The target was polyhydroxyalkanoic acid system protein.

Target sequence: MAKISVERTHDLGKEAARAKADQLAQKLSDSYGLKPQWVGDTLEFKGSGVEGAVEVGEDLIRVDVKLGLLMSAMSGMIKTEIEKALDKALA

Starting antibody Fv, with heavy (HC) and light (LC) chains each numbered sequentially: VH: EVQLLESGGGLVQPGGSLRLSCAASGFTLSKYLMGWVRQAPGKGLEWVSSIETEGGSTYYADSVKGRFTISRDNSKNTLYLQMNSLRAEDTAVYYCAKGSGRSTLSGFDYWGQGTLVTVSS VL: DIQMTQSPSSLSASVGDRVTITCRASQYIELFLNWYQQKPGKAPKLLIYSATRLQSGVPSRFSGSGSGTDFTLTISSLQPEDFATYYCQQNYDDLYTFGQGTKVEIK

Backbone model:
Amino acid sequence: MAKISVERTHDLGKEAARAKADQLAQKLSDSYGLKPQWVGDTLEFKGSGVEGAVEVGEDLIRVDVKLGLLMSAMSGMIKTEIEKALDKALA
Amino acid sequence: EVQLLESGGGLVQPGGSLRLSCAASGFTLSKYLMGWVRQAPGKGLEWVSSIETEGGSTYYADSVKGRFTISRDNSKNTLYLQMNSLRAEDTAVYYCAKGSGRSTLSGFDYWGQGTLVTVSS
Amino acid sequence: DIQMTQSPSSLSASVGDRVTITCRASQYIELFLNWYQQKPGKAPKLLIYSATRLQSGVPSRFSGSGSGTDFTLTISSLQPEDFATYYCQQNYDDLYTFGQGTKVEIK
């Protein structure tokens, strides 16, 4: 079973947070071949057995990910990488 | 002004069929997860089926699997539920519901007012 | 199959009371838990998504907490319009399972 949720608070404001979400999406695109698309304040992405959403608020970023069967065995590792990337983007 | 309007409910005999429709306005239906949730008279909510965006999956509750088919017509911005081999326990108000995003990662942020299906002899 | 159990099945409360409703999942569901409000004769309304996130337009007296298997909906000061039935619902396994509901009635 392979859904992952990671969230962090921030004090960047929505515009800067959207720029950080684009950077996170680029890393996910580079690593997994995903195709990001903004829908309102949510950056959605899909591809290579991975689907996800980065919800951007004025003081919150949340990353939700759904993994296919092949990727599910690595869910703990993937969650850790998302946490690291998000912590670095928000530092 | 997201709006969802269900239609096609009515009285049907056991073993019969109905097709429910849900006309969407205020958003592009094909970009969101869509679902059907039912509620028998005096009972709680029961999820029936969901359909993800283009290239995604359909999902069904065990109680309807093999009898119901969820589909959409993007040119009409309309969601459907084809219900076959209806049983008395399928009697319920059927709600059309919109996901907040494209997949089952999302909850249902907008709902129609429902259409009543009564399965009775 | 993931089963969702709400407690209590019903409760009576007065305007101004703090109300707490719990929801327990039969297995780990992370934060993939939503709360809905339904008034008689009306469609459900999303209150809380992702366990803790307040839906746009929902009063701040509503809050959600918990993760994993145990979740709580809290109404900090019950208002007359809050007398309704509340449902939790998981979306961890793609099968959108609802709890049985909690009816909040006027005392």
């Amino acid at each position: 079973m392979a859904k992952i949720s990671v969230e962090r608070t921030h004090d960047l404001g929505k515009e800067a947070a959207r720029a950080k979400a684009d950077q996170l999406a680029q890393k996910l695109s580079d690593s997994y071949g995903l195709k990001p698309q903004w829908v309102g304040d949510t950056l959605e992405f899909k591809g290579s057995g991975v689907e996800g959403a980065v919800e951007v608020g004025e003081d919150l970023i949340r990353v939700d990910v759904k993994l296919g069967l092949l990727m599910s065995a690595m869910s703990g590792m993937i969650k850790t990488e998302i946490e690291k990337a998000l912590d670095k983007a928000l530092a | 002004e997201v709006q969802l309007l269900e239609s096609g409910g009515g009285l049907v005999q056991p073993g019969g069929s109905l097709r429910l429709s849900c006309a969407a306005s205020g958003f592009t239906l094909s970009k969101y997860l869509m679902g059907w949730v039912r509620q028998a008279p005096g009972k709680g909510l029961e999820w029936v089926s969901s359909i993800e965006t283009e290239g995604g999956s359909t999902y069904y509750a065990d109680s309807v699997k093999g009898r119901f088919t969820i589909s959409r017509d993007n040119s009409k911005n309309t969601l459907y539920l084809q219900m076959n081999s209806l049983r008395a326990e399928d009697t319920a108000v059927y709600y059309c519901a919109k996901g907040s995003g494209r997949s089952t990662l999302s909850g249902f942020d907008y709902w129609g007012q429902g259409t009543l299906v009564t399965v009775s002899s | 199959d993931i089963q969702m159990t709400q407690s209590p099945s019903s409760l009576s409360a007065s305007v101004g009371d703090r109300v707490t409703i719990t929801c327990r999942a039969s297995q780990y569901i992370e934060l993939f838990l939503n709360w809905y409000q339904q008034k008689p004769g009306k469609a459900p309304k999303l209150l809380i998504y992702s366990a803790t996130r307040l839906q746009s337009g929902v009063p701040s007296r509503f809050s959600g907490s918990g993760s994993g298997t145990d979740f709580t909906l809290t109404i900090s000061s019950l208002q007359p319009e809050d007398f309704a039935t509340y449902y939790c619902q998981q979306n961890y396994d793609d099968l959108y399972t609802f709890g049985q509901g909690t009816k909040v009635e006027i005392k």

Every structure and binding outcome described here was predicted by computation rather than measured.

## Variant 1: LC 31

We began with LC p.Leu31Lys, which was predicted to stabilize the complex. In CDR-L1, leucine had rested against target Ser5 and Arg62. Lysine instead formed a salt bridge with target Glu7, while neighbouring LC Glu30 gained packing against target Ser5. Pairing charges apparently suited this polar patch better than covering it with leucine. This variant became the current lead.

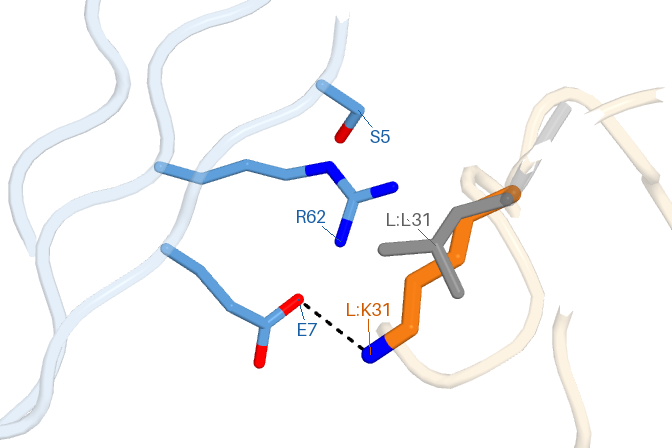
LC p.Leu31Lys beside target Ser5, Glu7 and Arg62, with the old side chain gray, the new one orange and target residues blue. Dashes in these pictures mark polar contacts in a single prediction; some don't hold up in repeat predictions, and the text doesn't count them.

## Variant 2: HC 52 and 103

With HC p.Glu52Arg and HC p.Ser103Thr, the antibody was predicted to bind far more weakly. HC Glu52 had bridged to target Lys66 despite sitting near the like-charged target Glu51, which HC Ser103 only grazed. The variant could not be placed reliably. Arginine may have turned attraction to that lysine into repulsion, but the changes were not tested separately. Neither was kept.

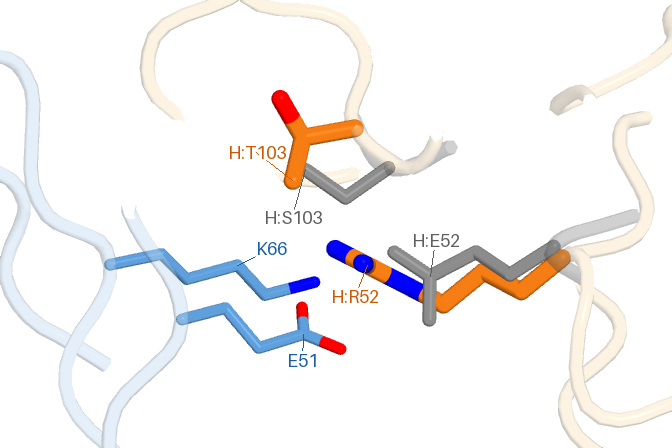
HC p.Glu52Arg and HC p.Ser103Thr, overlaid on the earlier design's pose, near target Glu51 and Lys66.

## Variant 3: HC 105 and LC 50

Combining HC p.Leu105Phe with LC p.Ser50Ile was predicted to destabilize the complex greatly. HC Leu105, in CDR-H3, had nestled against target Lys3, Gly52, Asp64, Val65 and Lys66, while LC Ser50 hydrogen-bonded to target Arg62. No dependable binding mode emerged, so added bulk and the lost hydroxyl were only possible explanations. The current lead stood.

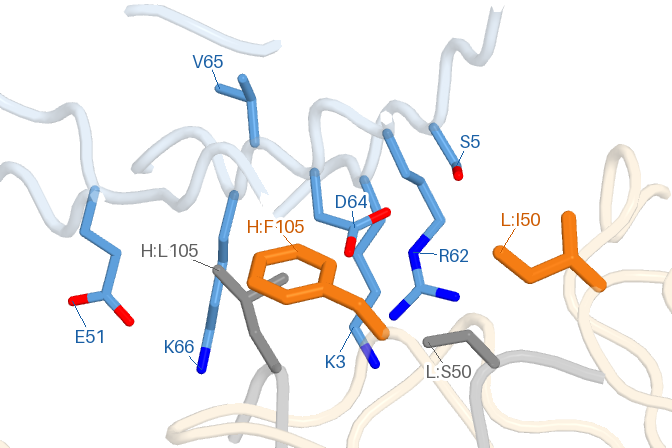
HC p.Leu105Phe and LC p.Ser50Ile among target Lys3, Arg62, Asp64, Val65 and Lys66.

## Variant 4: LC 31 and 92

Next came LC p.Lys31Asp with LC p.Tyr92His, a variant predicted to bind much more weakly and set aside. Its orientation was uncertain. Aspartate would put a negative charge where lysine had paired with target Glu7, and histidine would offer a smaller ring where tyrosine had leaned on target Lys3. Either could have contributed.

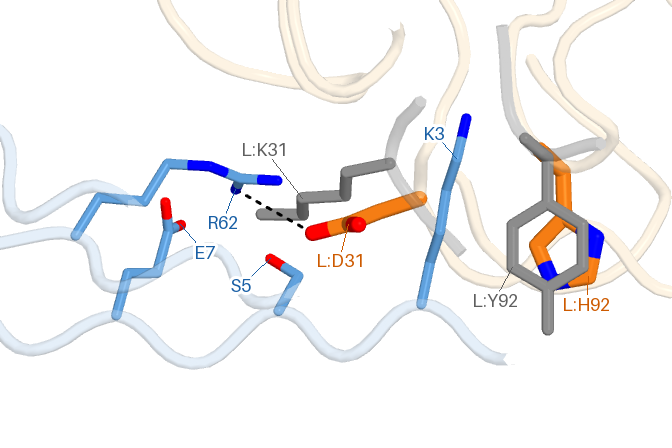
LC p.Lys31Asp and LC p.Tyr92His with target Lys3, Ser5, Glu7 and Arg62.

## Variant 5: LC 31 and 91

LC p.Lys31Leu and LC p.Asn91Thr together were predicted to destabilize the complex severely, and were dropped. The reversion removed the partner of target Glu7, and LC Asn91 had made a backbone hydrogen bond to target Lys3. This variant lacked a reliable fit, yet differed from the starting antibody only at LC 91. Branched threonine may therefore have disturbed CDR-L3.

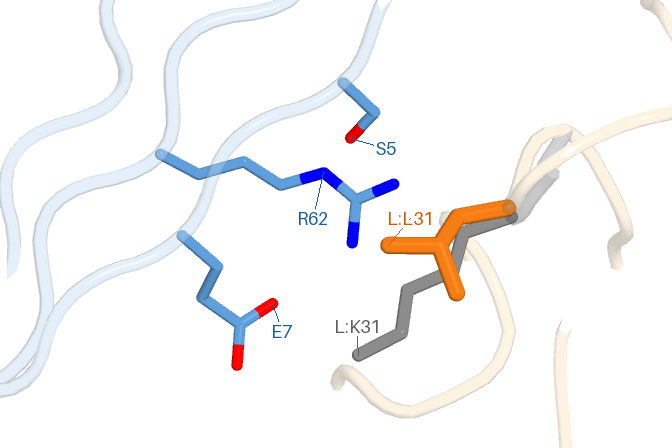
LC p.Lys31Leu near target Ser5, Glu7 and Arg62.

## Variant 6: HC 105 and LC 92

The variant carrying HC p.Leu105Pro and LC p.Tyr92Ser was predicted to bind far more weakly. Both original side chains had lain against target Lys3, with leucine also covering target Asp64 through Lys66. The new contacts were unresolved, but proline restricts the backbone and serine offers little packing surface. We stayed with the current lead.

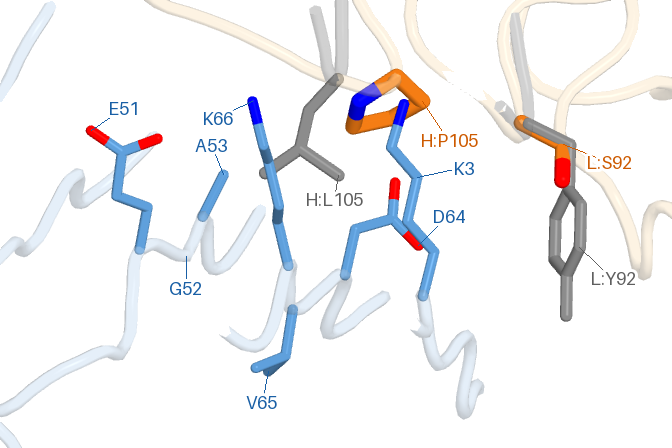
HC p.Leu105Pro and LC p.Tyr92Ser, superimposed on the earlier design's pose, near target Lys3, Gly52, Asp64, Val65 and Lys66.

## Variant 7: HC 55 and 102

Combining HC p.Gly55Glu with HC p.Arg102Gln was predicted to stabilize the complex. In the current lead, HC Arg102 had formed a salt bridge with target Glu44. Glutamine still packed there, made a backbone hydrogen bond to that glutamate, and hydrogen-bonded to the backbone of target Phe45. Those bonds may have suited the strand better than the charge pair. HC 55 had no persistent target contact before or after, though an indirect contribution remained possible. Both changes were carried forward.

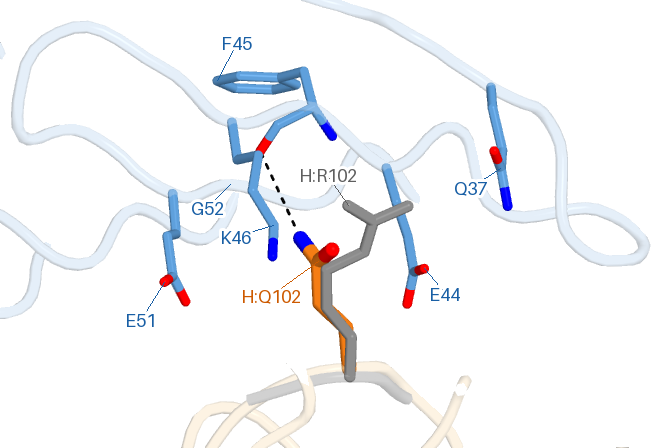
HC p.Arg102Gln beside target Glu44, Phe45 and Lys46.

## Variant 8: HC 53 and LC 53

With HC p.Thr53Asp and LC p.Arg53Trp, the antibody was predicted to bind more tightly. In CDR-H2, aspartate replaced a hydrogen bond to target Lys46 with a salt bridge. In CDR-L2, arginine had bridged to target Glu55 and touched target Leu60, but sat near the positive target Arg62.

Tryptophan spread across target Glu7, Glu55, Leu60, Ile61 and Arg62, also hydrogen-bonding to that Glu7. Broader packing, reduced repulsion and the new salt bridge could all have helped. The pair entered the current lead together.

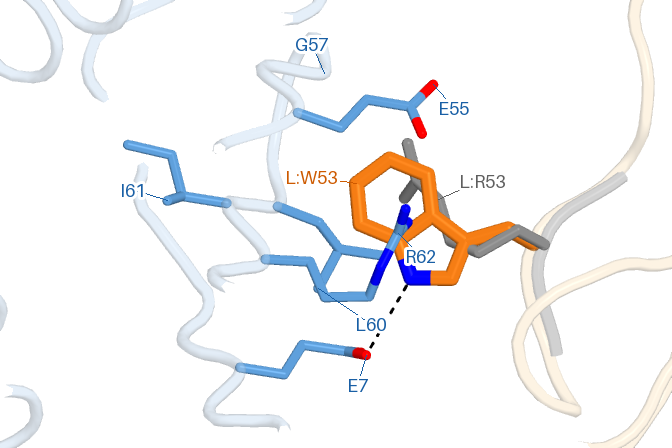
LC p.Arg53Trp with target Glu7, Glu55, Leu60, Ile61 and Arg62.

## Variant 9: HC 102 and LC 30

HC p.Gln102Arg plus LC p.Glu30Tyr was predicted to destabilize the complex greatly. Arginine regained its salt bridge with target Glu44 but gave up glutamine's hydrogen bonds. Tyrosine lay against target Ile4 and Ser5, losing glutamate's salt bridge to Lys79 on a target helix. HC Leu105 also lost contact with target Val65. The new contacts apparently did not repay these losses, and neither change was retained.

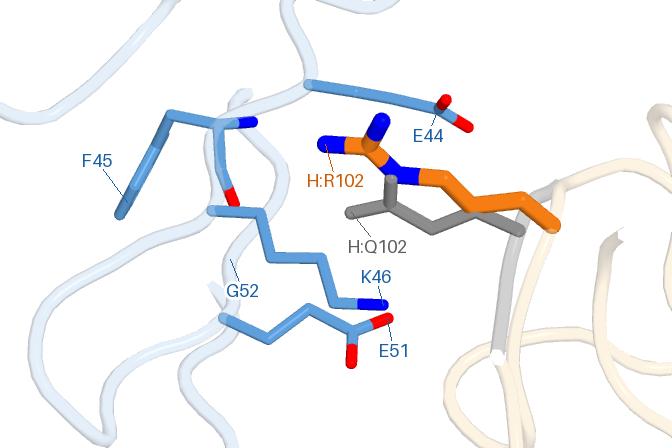
HC p.Gln102Arg near target Glu44, Phe45 and Lys46.

## Variant 10: LC 32

On its own, LC p.Phe32Arg gave an antibody predicted to bind much more weakly. The phenyl ring had covered target Lys3, Ile4, Ser5 and Asp64. With arginine, no convincing arrangement emerged. A flexible cation was probably a poor substitute for a flat ring beside a target lysine, even with an aspartate nearby. Phenylalanine stayed.

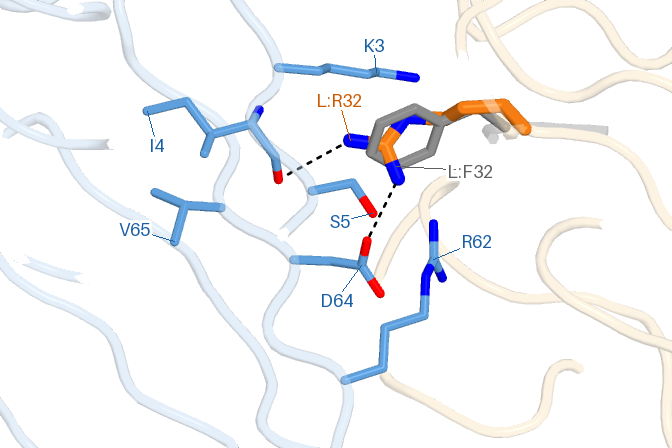
LC p.Phe32Arg among target Lys3, Ile4, Ser5 and Asp64.

## Variant 11: HC 105

HC p.Leu105Phe returned alone and was predicted to destabilize the complex. The ring kept most of leucine's contacts and reached target Glu51 and Ala53, but left target Lys3. Next door, HC Thr104 lost its hydrogen bond to target Lys66. The extra bulk seemed to shift the local fit, and leucine was retained. The larger loss in variant 3 suggested that LC p.Ser50Ile had also mattered, although the backgrounds differed.

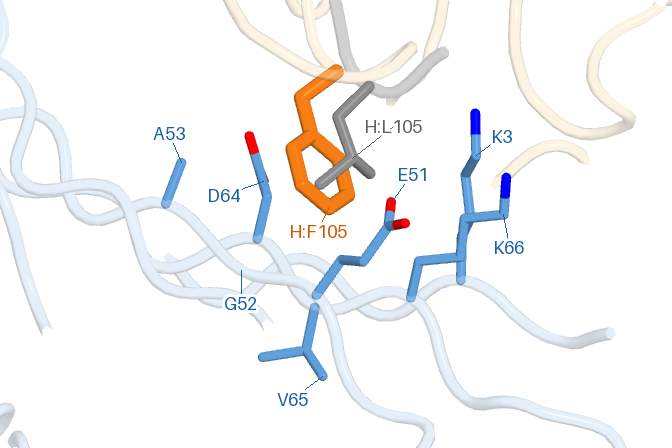
HC p.Leu105Phe with target Lys3, Glu51, Ala53 and Lys66.

## Variant 12: LC 32

Adding just a hydroxyl, through LC p.Phe32Tyr, produced a variant predicted to bind more weakly. Tyrosine hydrogen-bonded to target Asp64 and the backbone of target Ile4, and LC Glu30 gained a hydrogen bond to target Ser5. However, the ring stopped packing against that isoleucine, and LC Tyr92 lost contact with target Lys3. The added bonds perhaps failed to offset lost packing and the cost of stripping water from polar groups. The current lead remained.

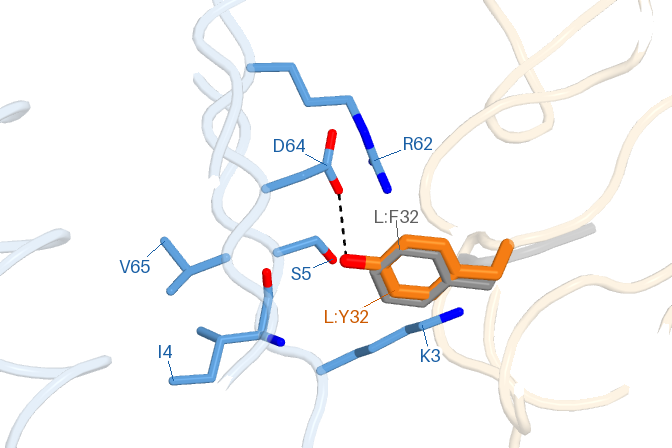
LC p.Phe32Tyr beside target Lys3, Ile4, Ser5 and Asp64.

## Variant 13: LC 32 and 49

LC p.Phe32Val with LC p.Tyr49Ser was predicted to destabilize the complex severely. One change removed the ring over target Lys3 through Ser5. The other removed a framework tyrosine that packed against and hydrogen-bonded to target Glu55. The smaller side chains probably fell short of these surfaces, though there was no trustworthy structure to confirm it. Both were discarded.

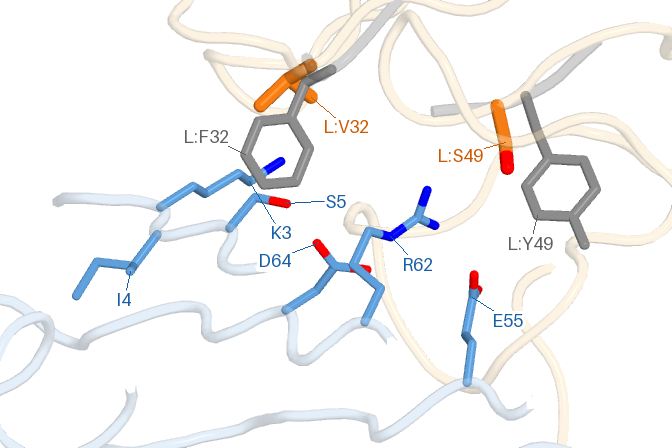
LC p.Phe32Val and LC p.Tyr49Ser near target Lys3, Ile4, Ser5, Glu55 and Asp64.

## Variant 14: HC 104

After HC p.Thr104Tyr, the antibody was predicted to bind far more weakly. This CDR-H3 threonine had hydrogen-bonded to target Lys3 and Lys66, with a backbone bond to the former as well. The variant could not be positioned with confidence. Tyrosine holds its hydroxyl much farther out, which likely did not fit here, so threonine stayed.

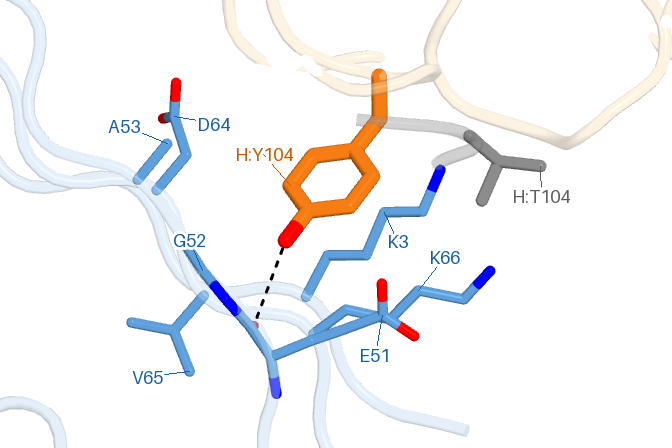
HC p.Thr104Tyr with target Lys3, Glu51, Asp64 and Lys66.

## Variant 15: HC 59 and LC 32

Together, HC p.Tyr59Arg and LC p.Phe32Trp were predicted to destabilize the complex greatly. HC Tyr59 had hydrogen-bonded to target Lys66, which arginine might repel. Tryptophan might have crowded phenylalanine's place against target Lys3 through Ser5. With the binding geometry unsettled and the changes paired, neither could be singled out. The current lead was unchanged.

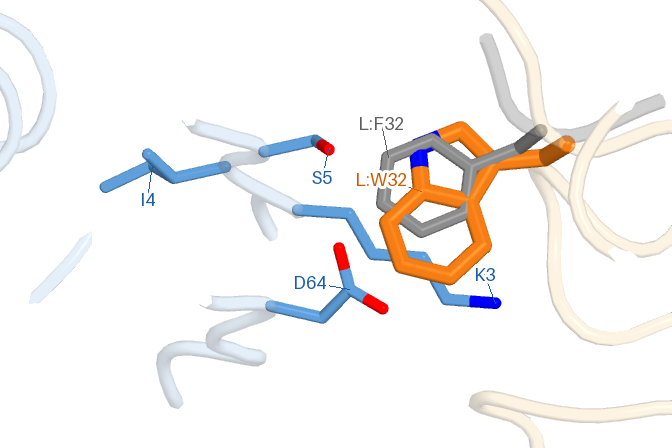
LC p.Phe32Trp near target Lys3, Ile4, Ser5 and Asp64.

## Variant 16: HC 101 and LC 31

The variant with HC p.Gly101Asn and LC p.Lys31Leu was predicted to bind much more weakly and was not kept. HC Gly101 had only brushed target Glu44, so its contacts explained little, though glycine may have allowed a loop shape that asparagine resisted. Leucine again removed the charge facing target Glu7. No reliable placement was available to test either idea.

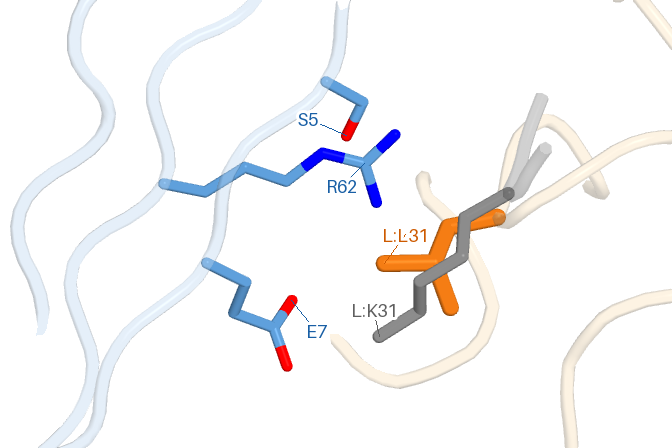
LC p.Lys31Leu beside target Ser5, Glu7 and Arg62.

## Variant 17: HC 55 and 102

Pairing HC p.Glu55Asp with HC p.Gln102Tyr was predicted to destabilize the complex severely. HC Glu55 had made only glancing contact with target Lys46, whereas HC Gln102 hydrogen-bonded to target Glu44 and Phe45. A rigid ring might have disrupted those bonds, but the structure was uncertain and neither change was isolated. Both were left behind.

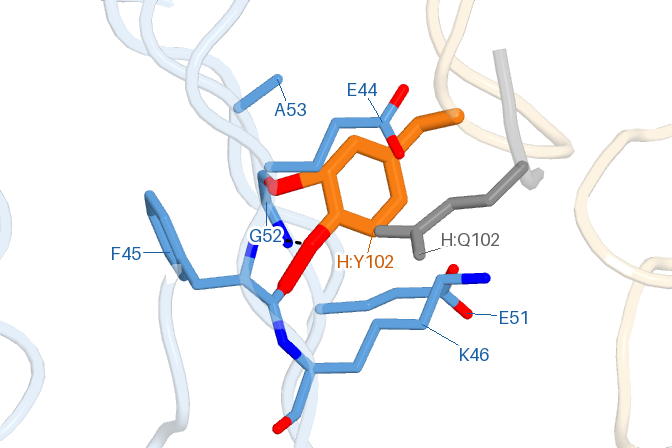
HC p.Gln102Tyr with target Glu44, Phe45 and Lys46.

## What the predictions favored

The best design was variant 8, carrying HC p.Thr53Asp, HC p.Gly55Glu, HC p.Arg102Gln, LC p.Leu31Lys and LC p.Arg53Trp. Its interface was confidently modelled, and it was predicted to bind far more tightly than the starting antibody.

Final sequence: VH: EVQLLESGGGLVQPGGSLRLSCAASGFTLSKYLMGWVRQAPGKGLEWVSSIEDEEGSTYYADSVKGRFTISRDNSKNTLYLQMNSLRAEDTAVYYCAKGSGQSTLSGFDYWGQGTLVTVSS VL: DIQMTQSPSSLSASVGDRVTITCRASQYIEKFLNWYQQKPGKAPKLLIYSATWLQSGVPSRFSGSGSGTDFTLTISSLQPEDFATYYCQQNYDDLYTFGQGTKVEIK

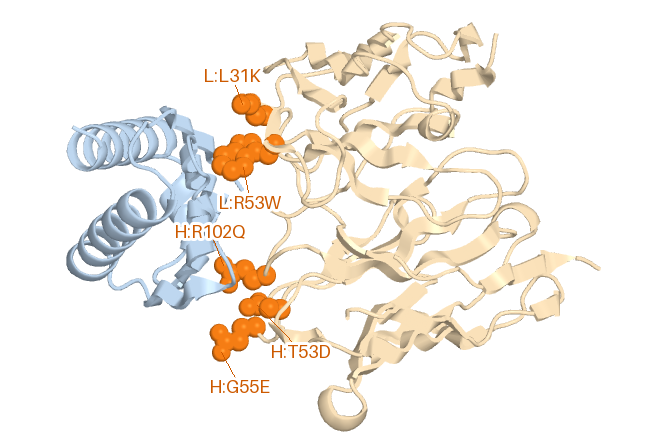
The whole final complex, with the target pale blue, the binder pale orange and side chains that differ from the start as orange spheres.

So what did this target want? At the centre of its charged strands, around target Lys3, Asp64 and Lys66, the predictions favored a close fit: small, polar HC Thr104, aliphatic HC Leu105 and aromatic LC Phe32. HC Tyr59, LC Asn91 and LC Tyr92 supplied supporting contacts.

Around that centre, the favored designs matched charges. LC Lys31 faced target Glu7, HC Asp53 faced target Lys46, and LC Glu30 faced target Lys79, while HC Glu52 and LC Asp94 met target Lys66. They also had a neutral hydrogen-bonding side chain at HC 102 and a broad aromatic at LC 53, though each arrived with another change.

The predictions argued against enlarging HC 104 or HC 105, replacing LC Phe32 even for extra hydrogen bonds and, more tentatively, bringing positive charges near target Lys3 and Lys66.